# Shaping a minibinder for a winged helix-turn-helix protein

The surface our binder covers is mostly helical, with exposed leucines and isoleucines flanked by charged residues. It belongs to a winged helix-turn-helix domain-containing protein from Thiorhodococcus minor, and the 68-residue binder lays two helices across it.

Target: MNDYRLSHAELAELRAAHHRVREIGEAHRINAVILLGPGRWARDVADALLLDPETVRSDFKRHKKGGLDDLLRMSDIGSEDLLDSTQLRALDARLQSTVYPTAADVARYVEQTWGVRYTPSGMTALLHRLG

Starting binder: NQFVEDLKNIIKFYKRKLKKAKKAGSKSAKSLRLIKFLKMVIKKLKKYKKRAEKEAAEEKKRNGGSSN

Modelled complex:
């Protein structure tokens, strides 16, 4: 069943969260859900936000299942807001000396070291950019 | 119309981020990609808002104050 509607209260909560967040990635995901929530087409929302429709649907489903906490836990947009150039150099140096079996393991290290949360997919993308 | 108001506020957010990124003056590839992304998202959202405004006006005229 395709149920891409949110209640009035759910939308009000998302608007309040939008006012609190400062990171583009977090705001971008909140915006996708705010725009989809009135029953708009995922394709239209995705086109306006430069996303794939499946990303918009996935963000909506994560919010529906786990609320704002789940929605905000993953940040793949605006990677420069997550780690600065000094932190990226330190990460790159660490990767030259330490073997991590998965991107999730690297993400755990990054969170423990700098308090910055990456999803496994977000960390995979970052690792590809580092080379 | 609340949807149009949501679009307006979201556009303002991205405009603030664009102004900040331009003010920083960085010529790095990362900064330039961010500026390009913000410019495009603002453009797309403005088009969507215009469409939503037109839809709201047409719905009001069609309904004449009654709901279906």
């Amino acid at each position: 069943m395709n149920d891409y509607r949110l209640s009035h209260a759910e939308l009000a909560e998302l608007r309040a969260a939008h006012h609190r967040v400062r990171e583009i990635g977090e705001a971008h995901r909140i915006n996708a859900v705010i725009l989809l929530g009135p029953g708009r087409w995922a394709r239209d929302v995705a086109d306006a936000l430069l996303l794939d429709p499946e990303t918009v649907r996935s963000d909506f489903k994560r919010h529906k299942k786990g609320g704002l906490d789940d929605l905000l836990r993953m940040s793949d947009i605006g990677s420069e807001d997550l780690l600065d150039s000094t932190q990226l150099r330190a990460l790159d140096a660490r990767l030259q000396s330490t073997v991590y079996p998965t991107a999730a393991d690297v993400a755990r290290y990054v969170e423990q070291t700098w308090g910055v949360r990456y999803t496994p997919s977000g960390m995979t993308a970052l690792l590809h950019r580092l080379g | 119309n609340q949807f149009v108001e949501d679009l307006k506020n979201i556009i303002k957010f991205y405009k603030r981020k664009l102004k900040k990124a331009k003010k920083a003056g960085s010529k790095s590839a990362k900064s330039l990609r961010l500026i390009k992304f913000l410019k495009m998202v603002i453009k797309k959202l403005k088009k969507y808002k215009k469409r939503a405004e037109k839809e709201a006006a047409e719905e009001k005229k069609r309904n004449g104050g009654s709901s279906n």

Every structure here, and every gain, loss or tie, is calculated rather than measured. Each round mutates the parent sequence, meaning the best design so far, and is compared with it.

## Contacts along both helices

Round 1 changes F to A at position 3 and L to F at position 45. The binder's F3 rests on target L35, P38 and R40, and its L45 on target L49. It would seem that the pair leaves predicted affinity far lower. No reliable binding arrangement emerges, so contacts cannot apportion the blame, and the parent stays.

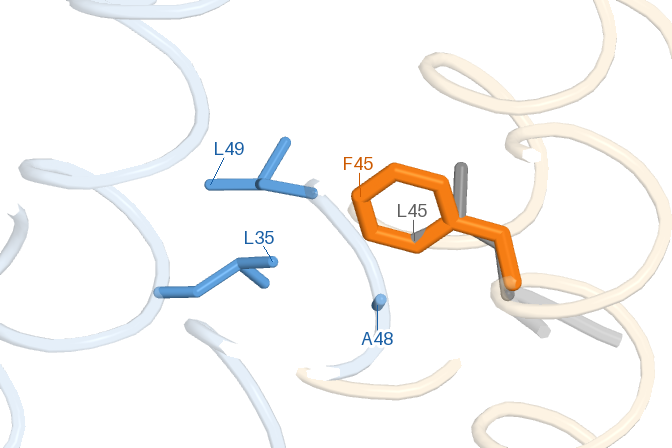
L to F at position 45 beside target L35, A48 and L49, with the old side chain gray, the new one orange and the target's residues blue. The close-ups each come from a single predicted structure, whose polar contacts are dashed; the description keeps to bonds found in a majority of the models.

Round 2 changes D to E at position 6 and Y to R at position 48. D6 forms a salt bridge with target R15 and touches I34, while Y48 covers target D44, V45 and A48. The variant shows reduced binding in the model and is dropped. E6 keeps its bridge, but binder K17 loses a hydrogen bond to the target's R22 backbone. R48 pairs with target D44, yet trades aromatic packing for possible repulsion from target R40.

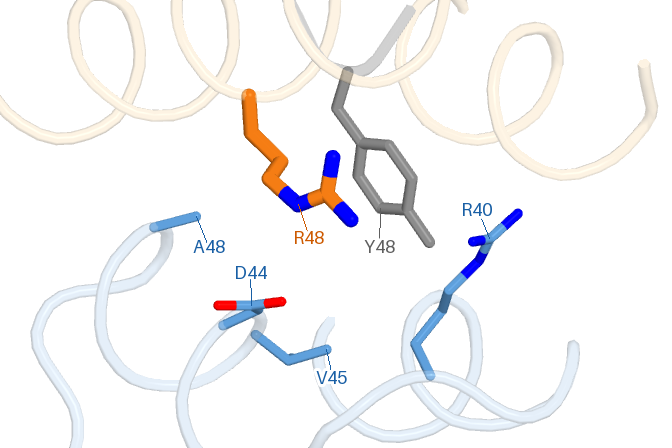
Y to R at position 48, with target R40, D44, V45 and A48.

Round 3 changes K to Q at position 30, which has no lasting target contact, and V to I at position 41, which meets target L49 and L50. The variant is predicted to associate about as readily as the parent, which stays. Q30 reaches target S85 and I41 keeps both leucines, suggesting room for a slightly larger aliphatic group.

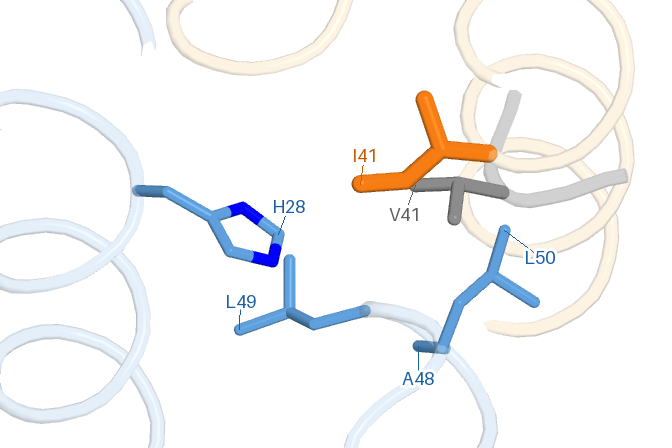
V to I at position 41, with target H28, A48, L49 and L50.

Round 4 changes Q to I at position 2 and D to Q at position 6. Both old residues touch target R15, and D6 also meets I34. The change seems to hurt predicted binding and is discarded. I2 leaves the target, Q6 retains only I34, and binder K17 again loses its hydrogen bond. Abandoning R15 is a plausible cost.

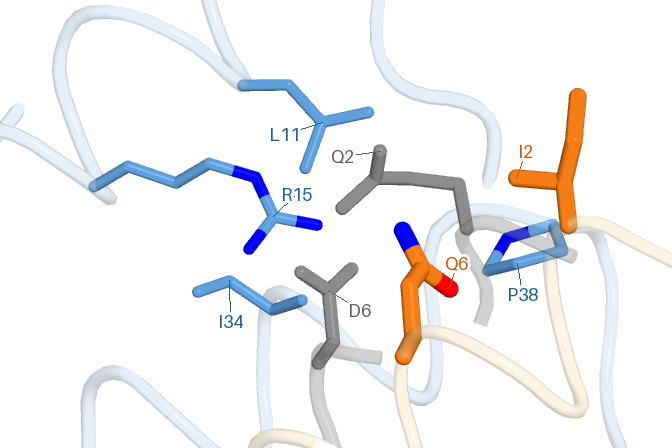
Q to I at position 2 and D to Q at position 6, near target R15 and I34.

## The hydrophobic center

Round 5 changes I to M at position 10, against target N31 and L35, and F to W at position 37, against target H28 and L50. Edited this way, the binder is expected to bind more strongly, and it becomes the parent. Both residues keep their partners, with M10 adding target I34 and W37 adding I24. Wider hydrophobic coverage probably helps, though neither mutation is tested alone.

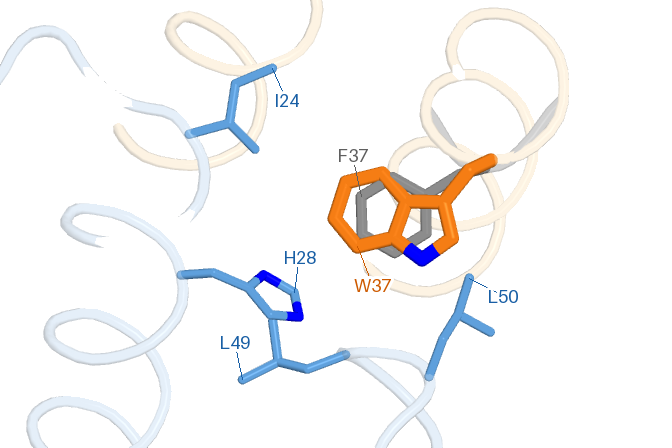
F to W at position 37, with target I24, H28, L49 and L50.

Round 6 changes Q to E at position 2, beside target R15, and L to F at position 45, on target L49. With these applied, computed binding goes down sharply, so the parent stays. E2 bridges to R15, and F45 spreads onto target L35 and A48. These added contacts do not explain the loss, but both F45 variants fare badly, hinting that the ring fits poorly.

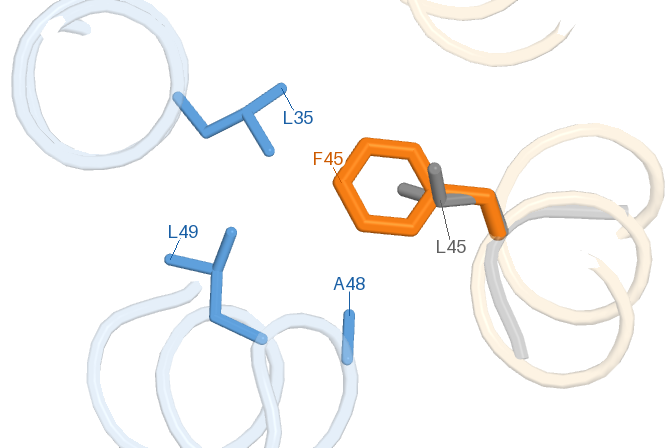
L to F at position 45, with target L35, A48 and L49 and the old binder overlaid on the new pose.

Round 7 changes M to A at position 10, V to L at position 41, K to A at position 54 and K to L at position 60. M10 touches target N31, I34 and L35, V41 touches target L49 and L50, and neither lysine holds a contact. It would seem that the set leaves predicted affinity higher, and all four carry forward. L41 adds target H28, and binder L45 gains target A48. A10 only grazes target H18 and N31, while A54 and L60 stay clear. Better packing around L41 may contribute, and bulk at position 10 appears dispensable.

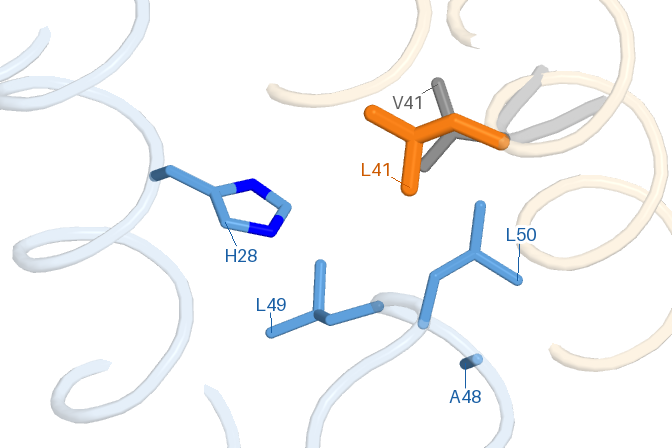
V to L at position 41, with target H28, A48, L49 and L50 and the old binder overlaid on the new pose.

## The rim and the tail

Round 8 changes L to I at position 38, which brushes target I24, and K to E at position 44, which bridges to target D47 and touches A48 and L50. The variant shows essentially unchanged modelled binding and is not adopted. I38 settles against I24, while E44 retains only A48. Either the bridge matters little or the new packing offsets its loss.

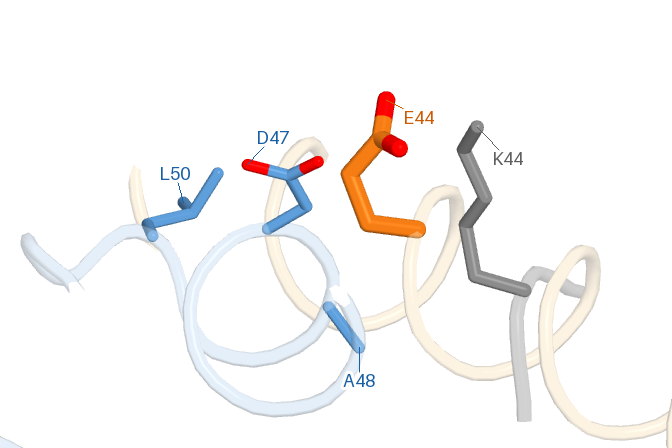
K to E at position 44, with target D47, A48 and L50.

Round 9 changes N to D at position 9 and R to D at position 33, which only skim target H18 and R129, respectively. This variant is predicted to associate about as readily as the parent, which stays. D9 grazes target H18 and H19, and D33 has no stable partner. Such peripheral sites probably tolerate new charges because they remain exposed to water.

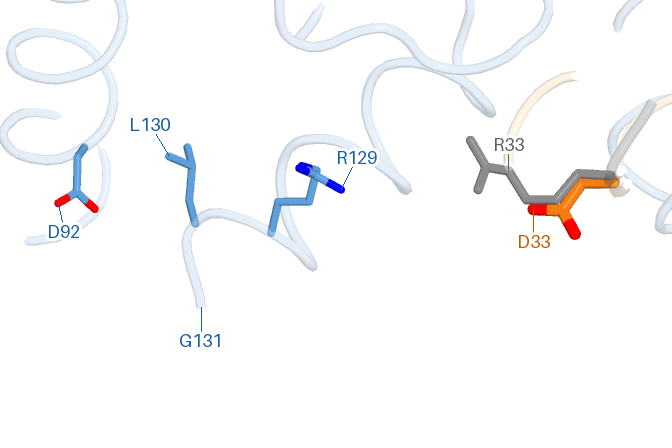
R to D at position 33, with target D92, R129, L130 and G131.

Round 10 changes Y to T at position 48, on target D44 and A48, and E to L at position 55, which bridges to target R40. The change seems to hurt computed binding and is dropped. T48 keeps only A48, L55 loses the target, and binder W37 and L45 slip off target L50 and L49, respectively. The original rim contacts may help seat the whole helix.

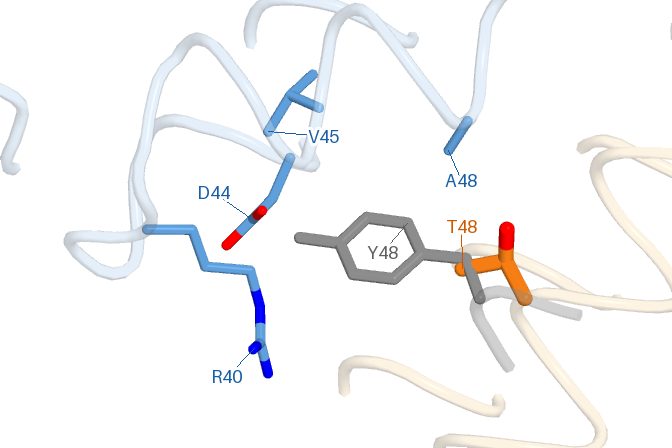
Y to T at position 48, with target R40, D44, V45 and A48.

Round 11 changes N to T at position 63 and G to I at position 65, both near the binder's C-terminus and without regular target contact. So edited, the binder is expected to bind more strongly, and both mutations enter the parent. Neither new residue engages the target, so contacts offer no explanation.

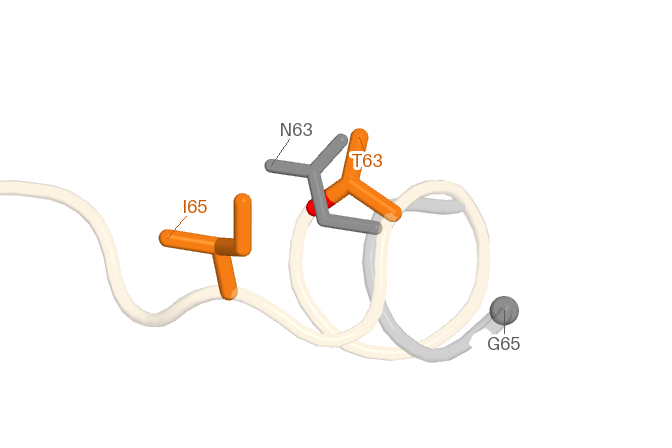
N to T at position 63 and G to I at position 65, with the old binder overlaid on the new pose and no target residue near enough to draw.

## Charged partners and the leucine patch

Round 12 changes D to E at position 6, which bridges to target R15 and touches I34, and R to L at position 33, which has no persistent partner. With these applied, predicted binding falls steeply, and the parent stays. L33 remains unengaged and E6 keeps its contacts, but binder Q2, F13 and K17 lose their links to target R15, I24 and the R22 backbone, respectively. As in rounds 2 and 4, a longer residue at position 6 may displace the first helix.

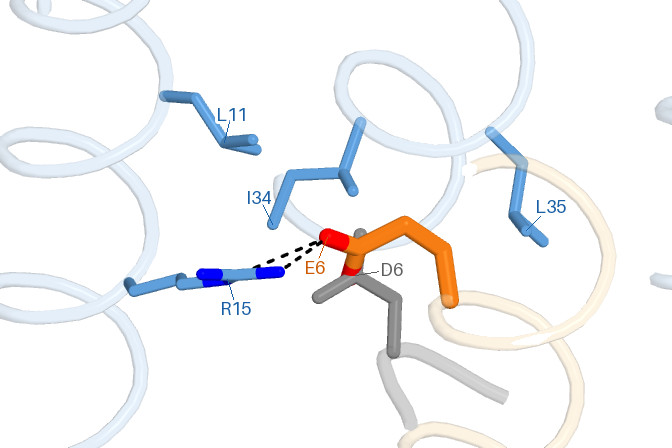
D to E at position 6, with target L11, R15, I34 and L35.

Round 13 changes L to Y at position 41, against target H28, L49 and L50, and R to H at position 51, which bridges to target D44. It would seem that the pair leaves modelled affinity far lower, and it is discarded. The complex cannot be placed reliably. Tyrosine may crowd a site that accepts valine, isoleucine and leucine, while the shorter, usually neutral histidine is a poor substitute for arginine.

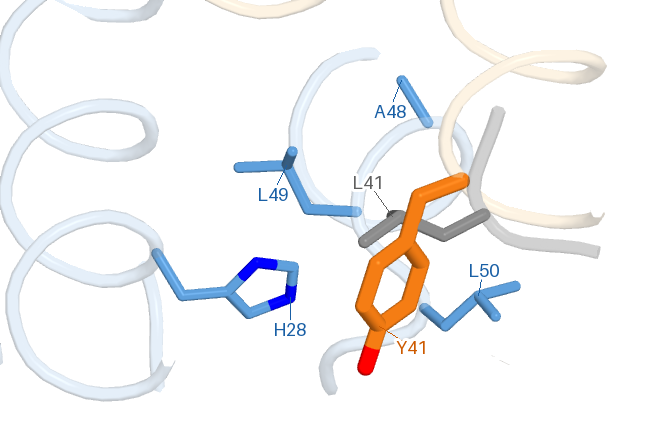
L to Y at position 41, with target H28, A48, L49 and L50.

Round 14 changes L to Y at position 45, on target A48 and L49, and N to M at position 68, away from the interface. The variant shows greatly reduced predicted binding and is dropped. M68 stays clear, while Y45 adds target L35, as phenylalanine does. Every aromatic tried here accompanies a large loss, suggesting that the site needs leucine's shape.

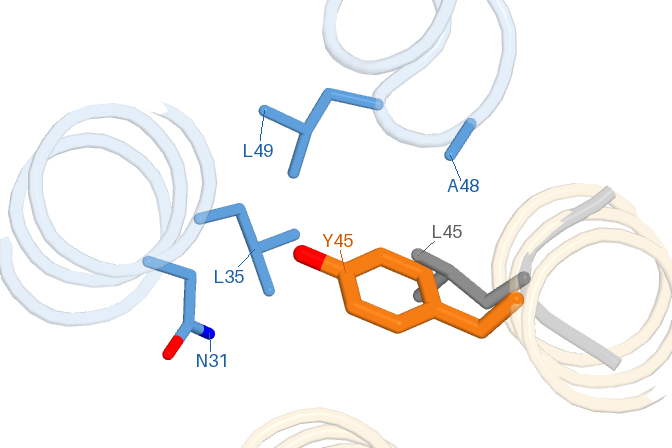
L to Y at position 45, with target N31, L35, A48 and L49.

Round 15 changes F to L at position 3, K to M at position 17, L to K at position 34 and M to L at position 40. On the target, F3 touches L35 and R40, K17 bonds to the R22 backbone and touches I24, L34 brushes I24, and M40 meets L50. The variant is predicted to associate less readily, so the parent stays. K34 and L40 keep their partners, but L3 loses L35, M17's side chain cannot donate the hydrogen bond, and binder E55 parts from target R40. Any of these losses could contribute.

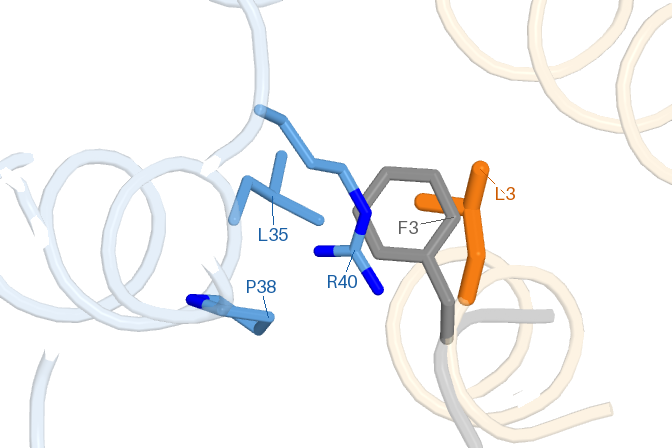
F to L at position 3, with target L35, P38 and R40.

Round 16 changes R to S at position 33, which has no regular partner, and E to D at position 55, which bridges to target R40. The change seems to hurt modelled binding and is not kept. Neither new residue holds a contact, and aspartate is probably too short to reach R40.

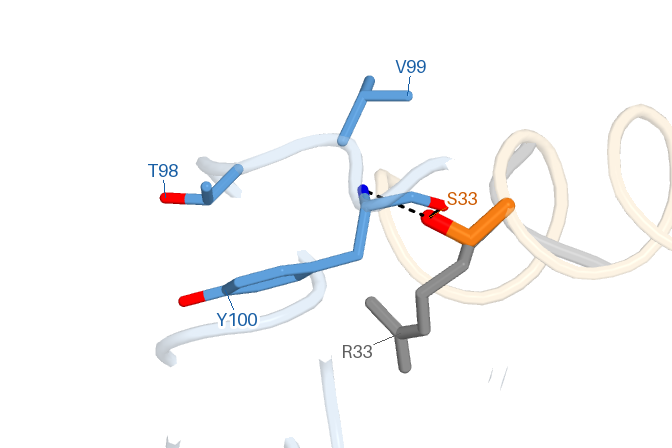
R to S at position 33, with target T98, V99 and Y100 and the old binder overlaid on the new pose.

## The whole interface

The best design comes from round 11 and is predicted to bind far better than the start, with a confidently modelled interface. It carries A10, W37, L41, A54, L60, T63 and I65.

Final binder: NQFVEDLKNAIKFYKRKLKKAKKAGSKSAKSLRLIKWLKMLIKKLKKYKKRAEAEAAEELKRTGISSN

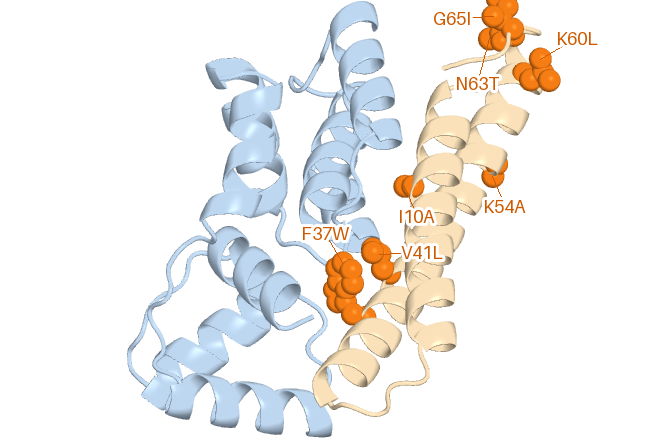
The final complex, with the target pale blue, the binder pale orange and side chains that differ from the start as orange spheres.

Most mutations come in groups, so individual preferences are inferences. In the center, the predictions favor binder W37 across target I24, H28 and L50, with leucines at positions 41 and 45 against the target's A48, L49 and L50 patch. They favor keeping binder F3 on target L35 and Y48 on target D44 and A48. Binder F13 and Y14, never mutated, cover the surface around target A27 and H28.

At the rim, they favor charged side chains with the appropriate reach: binder D6 for target R15, K17 for the R22 backbone, R51 for D44 and E55 for R40. Binder position 10 can be small, and positions 9, 30, 38 and 44 appear tolerant. The predictions argue against aromatic rings at positions 41 and 45, against lengthening D6, and against replacing Y48 or shortening E55.